# Mutating a nanobody against a CopG family regulator

The target is a CopG family transcriptional regulator from Desulfovibrio, possibly a single domain of it.

Target sequence: MDKRMGVVSVIVGNRQQDAGMVNDIISRHGELVLARMGVPCRDRGVSVIALIIEATTNEVGSLTGQLGSLPSVRVKSSLV

Starting nanobody, numbered sequentially along the chain: QVQLQESGGGLVQAGGSLRLSCAASGRTSSIVVFAWFRQTPGKEREFVAAIILEIEISLYADSVKGRLTISRGNAKNTVSLQMNVLKPDDTAVYYCAAALRRPGANRDYWGQGTQVTVSS

Co-folded model of the target and the binder:
């Protein structure tokens, strides 16, 4: 059991294009997510989501890899 | 509901230190995470630090590790961000955020922000 605590920052550059899939990917990994903080985007372009997670390295890789595959999405992670 | 109030911002010379504080009021018993974000004009808000209250585990963005420290404040329902060895790049509005327990838990709360300005 190699679960670690961490944060995944998700930067969505084109919300209109990618937000639906971003939310879907996060939902499919919902068991990993202890807390989600999303900044409501006041313009139409960019939103930032912080996910507080408890996950193995492989689970983090799955989440970040799927999110990062989206055209306007950048992902940063940090594990404790 | 939950209200968050930041304090402690200001002007400081490069290499200096500041301590930010965030106080939560209202229905605070369901808060499980406090976090700090920052934003410079024209850029998206970026994650800085978080603390998971029950276990007091702290998480940091790579850009601030070793310089910034999040901790619980002395007063109940407060969190602090100790900021050391400040650089001009740390100039931003710093926002406190709080996340509630998971069931019904996609609610998050934000303060109005406090300005930190680091001069060279």
């Amino acid at each position: 059991m190699d679960k670690r605590m961490g944060v995944v920052s998700v930067i969505v550059g084109n919300r209109q294009q990618d937000a639906g899939m971003v939310n879907d990917i996060i939902s499919r990994h919902g068991e990993l997510v202890l807390a989600r903080m999303g900044v409501p985007c006041r313009d139409r372009g960019v939103s930032v989501i912080a996910l507080i997670i408890e996950a193995t390295t492989n689970e983090v890789g799955s989440l970040t890899g799927q999110l990062g595959s989206l055209p306007s999405v950048r992902v940063k992670s940090s594990l404790v | 509901q939950v209200q968050l109030q930041e304090s402690g911002g200001g002007l400081v010379q490069a290499g200096g230190s500041l301590r930010l504080s965030c106080a939560a009021s209202g229905r605070t018993s369901s808060i499980v995470v406090f976090a700090w974000f920052r934003q410079t004009p024209g850029k998206e808000r970026e994650f800085v630090a978080a603390i998971i209250l029950e276990i007091e585990i702290s998480l940091y963005a790579d850009s601030v590790k070793g310089r910034l420290t999040i901790s619980r404040g002395n007063a109940k329902n407060t969190v602090s961000l100790q900021m050391n060895v400040l650089k001009p790049d740390d100039t931003a509005v710093y926002y406190c955020a709080a996340a509630l327990r998971r069931p019904g838990a996609n609610r998050d709360y934000w303060g109005q922000g406090t300005q930190v300005t680091v001069s060279s």

Every structure and outcome here is a computer prediction, and none has been measured.

## Variant 1

What happens with R to M at position 102 and N to S at position 106, both in the binder's CDR3? Predicted affinity stays about the same, so the starting design remains the parent sequence. M102 loses arginine's faint contact with target L34, and S106 only brushes target R36, as asparagine did. Elsewhere, binder F37 gains contact with target M37, while binder E44 loses its salt bridge to target R74.

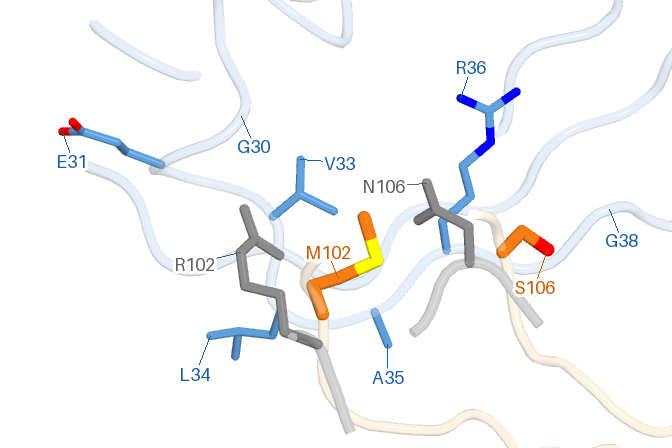
R102M and N106S near target L34, A35 and R36, with old side chains gray, new ones orange and target residues blue. Here and below, any dashes link polar atoms that lie close in one sampled model; a bond that most other predictions lack is treated as absent in the text.

## Variant 2

How about A to V at position 35 in CDR1, L to F at position 59 in CDR2 and D to K at position 108 in CDR3? The variant is predicted to bind worse, with no reliable placement on the target. In the parent sequence, binder A35 and D108 touch target M37, D108 also hydrogen-bonds to the target's G38 backbone, and L59 rests against target M5, G6, I52 and V80. Larger side chains may crowd these sites, though no single mutation can be blamed.

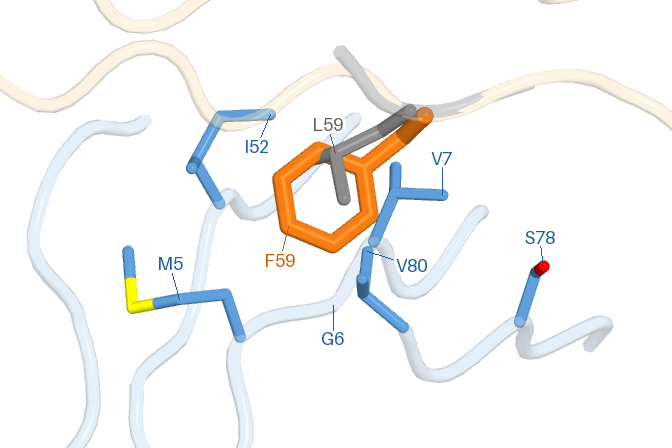
L59F, overlaid on the parent sequence's pose, near target M5, G6, I52 and V80.

## Variant 3

What do I to Y at position 57 in CDR2 and A to Y at position 97 in CDR3 do? They are expected to hurt, and the complex cannot be modelled with confidence. Binder I57 had leaned on target M5, and A97 had grazed target M37. Tyrosine's ring may be too bulky at either site.

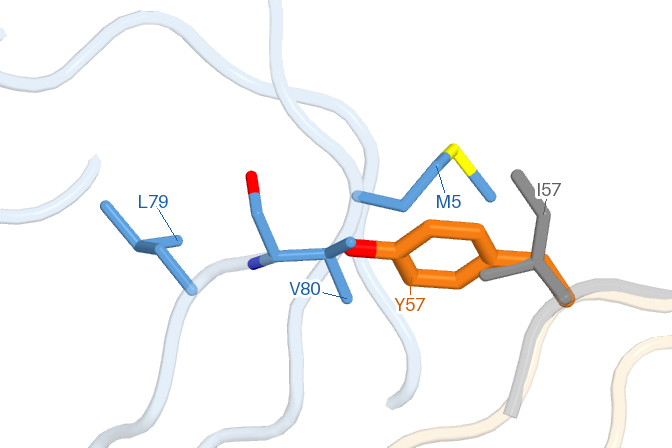
I57Y, overlaid on the parent sequence's pose, near target M5, L79 and V80.

## Variant 4

And E to R at position 54 in CDR2, with R to S at position 107 in CDR3? Computed binding goes up sharply, making this the parent sequence. The contacts explain little: binder position 54 makes no lasting contact before or after, S107 gains only a light touch on target R36, and binder E44 loses its salt bridge to target R74. Removing a positive charge near R36 may ease repulsion.

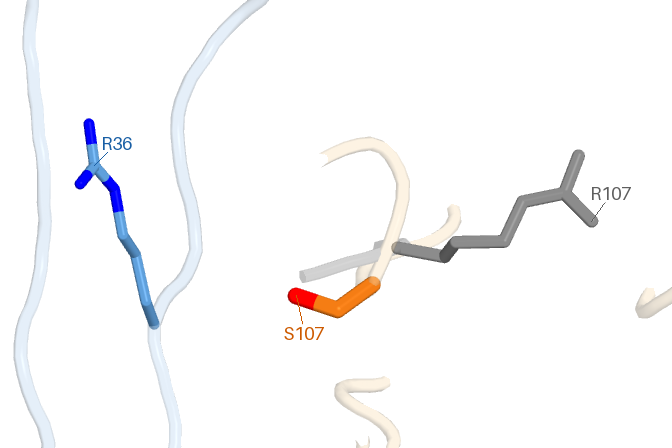
R107S beside target R36.

## Variant 5

What follows from I to Y at position 55 and L to G at position 59, both in CDR2? The variant is predicted to bind far worse. Binder Y55 presses on target M5, which isoleucine only skimmed. G59, however, gives up leucine's packing against target M5, G6, I52 and V80, retaining just a trace of contact with V80. Uncovering that hydrophobic patch is the likelier cost.

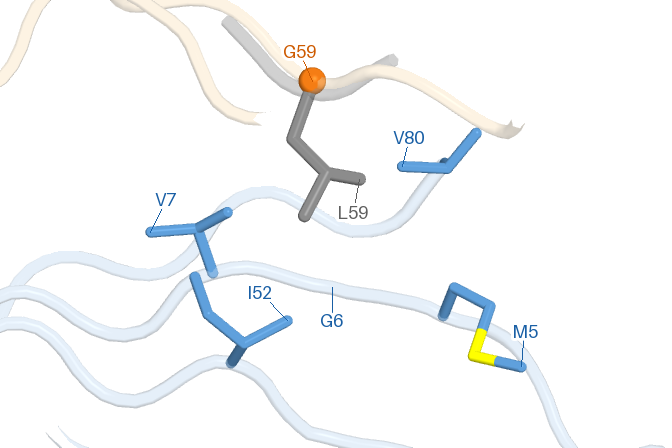
L59G opposite target M5, G6, I52 and V80.

## Variant 6

How does the binder fare with A to W at position 35 and I to Y at position 57? Predicted affinity decreases. Binder W35 reaches beyond target M37 to A50 and I52, and Y57 keeps the contact with target M5. Binder E44 and A97 gain contacts too, but binder V33, I52 and A99 lose theirs with target A35, M5 and M37, respectively. The big rings seem to add contact at their neighbours' expense.

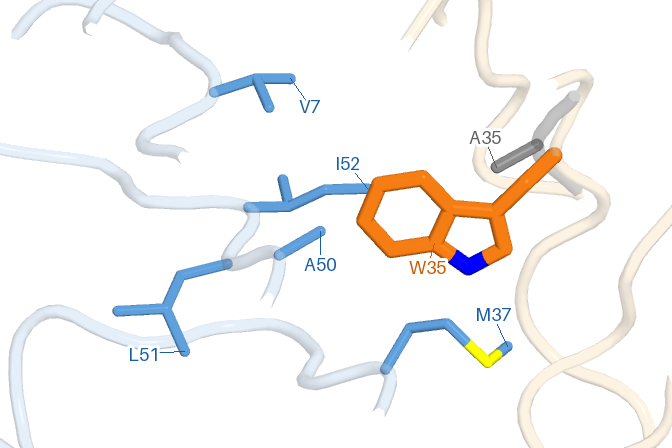
A35W among target V7, M37, A50 and I52.

## Variant 7

What about A to K at position 35 and D to G at position 108? This pair is predicted to diminish binding greatly, and no dependable binding arrangement emerges. Both original residues lay against target M37. Lysine would bring a charge to that nonpolar surface, while glycine has no side chain to cover it or to replace aspartate's hydrogen bond.

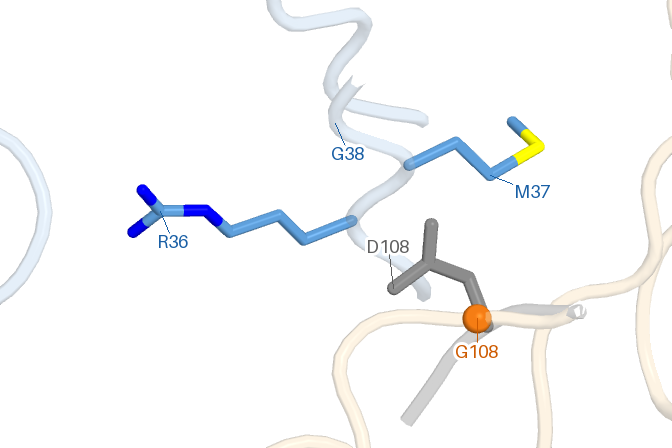
D108G, overlaid on the parent sequence's pose, near target R36, M37 and G38.

## Variant 8

What comes of N to Q at position 106 and D to S at position 108? The variant is predicted to bind better and becomes the parent sequence. Neither residue at binder position 106 engages the target steadily. S108 stays against target M37 but drops the hydrogen bond to the target's G38 backbone, so that bond appears dispensable. A small, uncharged side chain may sit more comfortably beside methionine than a carboxylate, which is costly to strip of water.

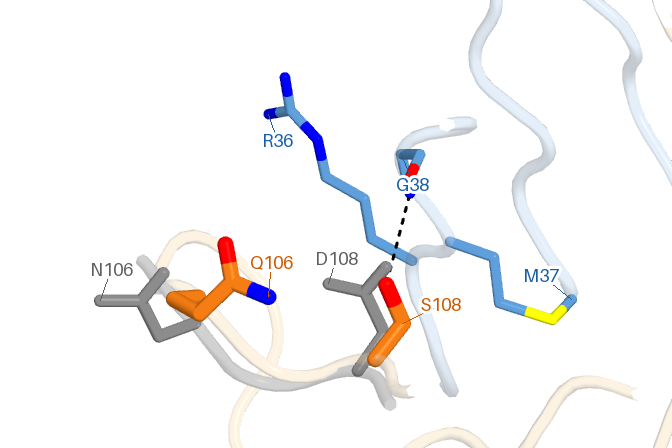
D108S and N106Q near target R36, M37 and G38.

## Variant 9

Where do I to T at position 57 and A to R at position 105, in CDR3, take us? Computed binding goes down. The smaller, more polar T57 loosens the binder's hold on target M5. R105 places a positive charge near target R36, where alanine made no regular contact. Either could be responsible, and binder K65 also loses its hydrogen bond to target S78.

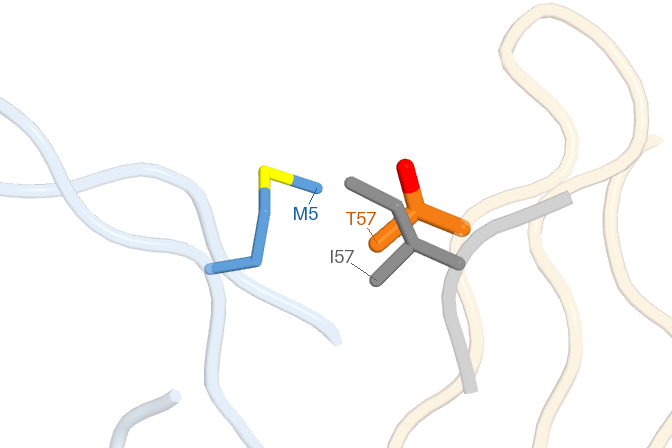
I57T next to target M5.

## Variant 10

What if we combine I to N at position 55, R to D at position 102 and Q to L at position 106? Together they are expected to help, and all three enter the parent sequence. Binder position 55 still only skims target M5, and positions 102 and 106 remain clear of the target. The new contact arises elsewhere: binder R54, introduced earlier, now forms a salt bridge with target E54. The mutations may act indirectly, through loop shape or overall charge.

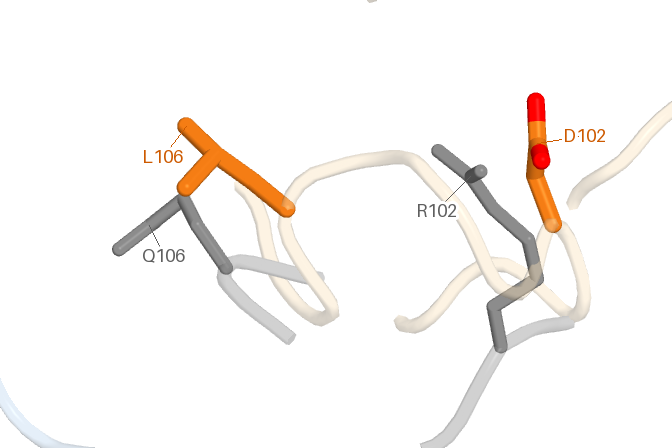
Q106L and R102D, with no target residue close enough to draw.

## Variant 11

What is the effect of A to Y at position 35 with three CDR3 mutations, R to M at position 101, S to Q at position 107 and S to L at position 108? Predicted affinity decreases steeply, and the binder's placement becomes uncertain. Binder R101 had no consistent contact, S107 lightly met target R36, and A35 and S108 flanked target M37. Crowding around M37 is plausible, since every enlargement of position 35 so far has come with weaker predicted binding.

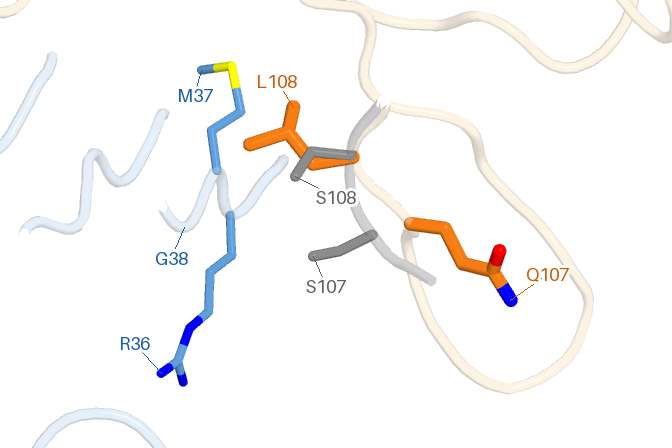
S108L and S107Q, overlaid on the parent sequence's pose, near target R36, M37 and G38.

## Variant 12

How about F to Y at position 34 in CDR1 and S to T at position 58 in CDR2? Computed binding is essentially unchanged, and the parent sequence stays. Neither ring at binder position 34 engages the target, and T58 grazes target V80 just as serine did. These conservative mutations seem too peripheral to matter.

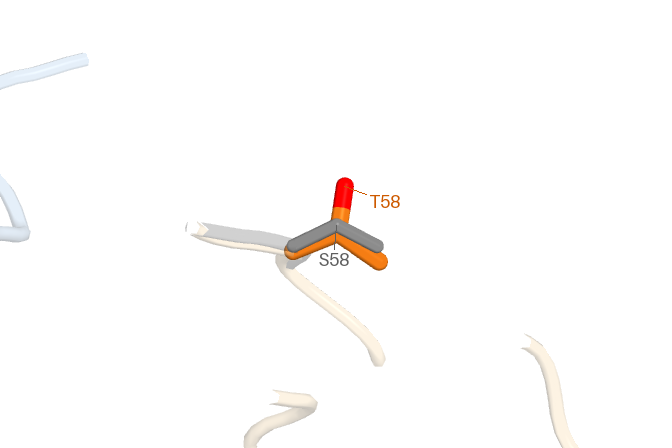
S58T, with no target residue near enough to be shown.

## Variant 13

What do V to Y at position 32 in CDR1 and N to L at position 55 bring? They are predicted to diminish binding substantially. Both turn glancing contacts into firm ones, binder Y32 with target L34 and binder L55 with target M5. But binder V33 shifts from target A35 to M37, and the salt bridge between binder R54 and target E54 disappears. The extra packing may displace the loops at the cost of that charge pair.

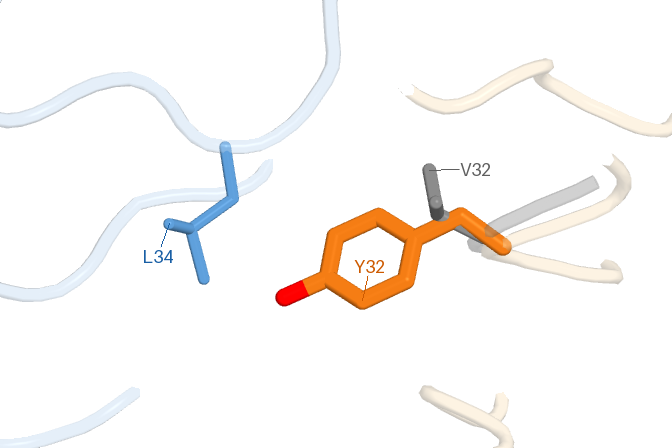
V32Y beside target L34.

## Variant 14

What happens with V to I at position 32, I to V at position 52 in CDR2, and, in CDR3, L to T at position 100 and S to P at position 108? The set is predicted to boost binding and gives the new parent sequence. Binder I32 still brushes target L34, V52 keeps target M5 but releases target I52, position 100 stays out of contact, and P108 holds target M37.

Around them, binder F47 gains target A50, and binder V33 trades target A35 and I52 for M37. Binder L106 forms a backbone-to-backbone hydrogen bond with target G38, while binder W110 loses its bond to that backbone. Proline's rigidity may help set CDR3 against the target's strand, although its contribution is not isolated.

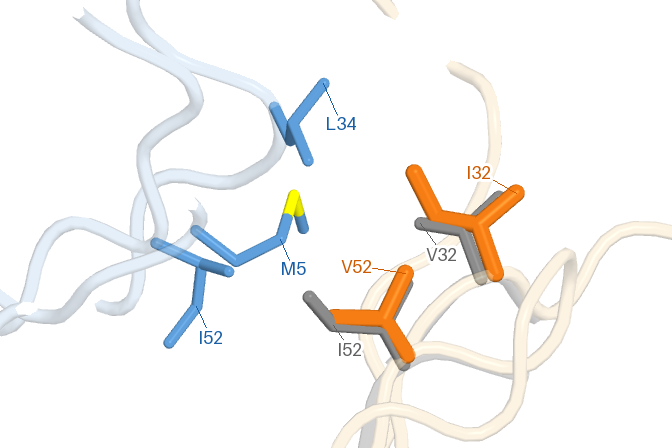
I52V and V32I near target M5, L34 and I52.

## Variant 15

And S to T at position 58, L to Y at position 106 and S to A at position 107? The variant is predicted to bind about equally well, so the mutations are not kept. Binder T58 again skims target V80, A107 loosens serine's contact with target G38, and L59 adds target V7. Binder Y106 preserves both leucine's contact with target R36 and the hydrogen bond to target G38. That bond uses backbone atoms, so different side chains can support it.

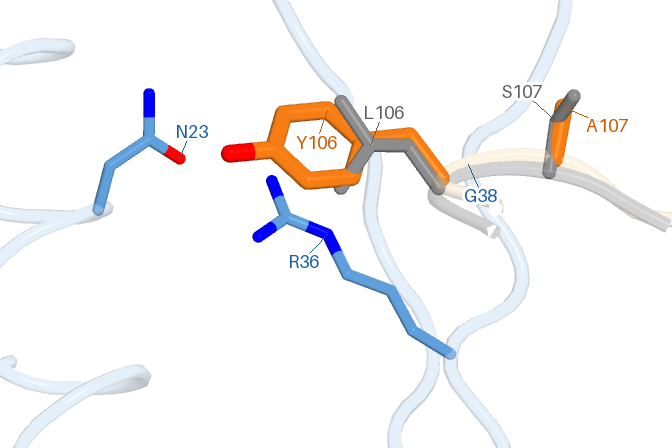
L106Y and S107A near target N23, R36 and G38.

## Variant 16

What results from L to F at position 59 and L to I at position 106? Computed binding goes down markedly, and both are discarded. Binder F59 keeps target M5, G6 and V80 but exchanges target I52 for V7, and binder F47 loses target A50. Binder I106 loses both the contact with target R36 and the bond to G38. Isoleucine branches closer to the backbone than leucine or tyrosine, which may disturb the loop, though F59 could share the blame.

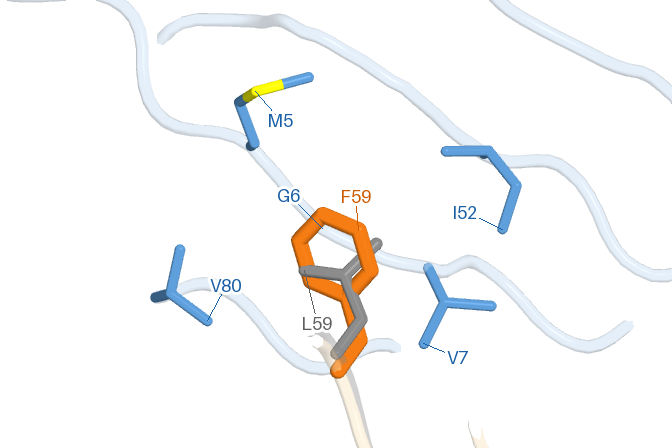
L59F facing target M5, G6, V7, I52 and V80.

## What this target wants from a binder

Variant 14 is the best design overall, with a confidently modelled interface and far better predicted binding than the start.

Its sequence: QVQLQESGGGLVQAGGSLRLSCAASGRTSSIIVFAWFRQTPGKEREFVAAIVLRNEISLYADSVKGRLTISRGNAKNTVSLQMNVLKPDDTAVYYCAAATRDPGALSPYWGQGTQVTVSS

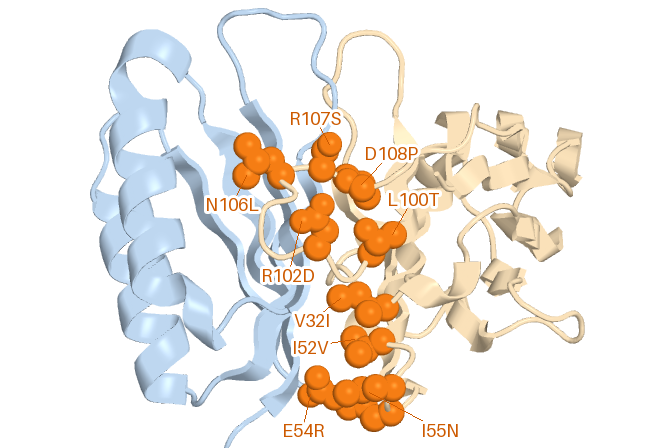
The whole final complex, with the target pale blue, the binder pale orange and side chains that differ from the start as orange spheres.

The predictions favor close hydrophobic packing across the target's strands. Target M37 is surrounded by binder V33, A35, F37 and P108, with alanine preferred at 35 and a compact serine or proline at 108. The patch around target M5 takes aliphatic side chains: binder V52, I57 and L59.

The nanobody's framework carries much of the rest. Its F37 and F47 meet target A50, R45 and W110 cover target V39 and P40, and E44 lies against target C41, V46 and V48. None was mutated, so alternatives are untested.

Among polar contacts, the favored design pairs binder R54 with target E54, binder K65 with target S78, and the backbone of binder L106 with target G38. Tyrosine also appears acceptable at 106.

The predictions argue against enlarging binder position 35, replacing I57 or L59, putting bulky hydrophobic residues at 55 or isoleucine at 106, and bringing positive charge near target R36. Because every variant combines mutations, these preferences are inferences.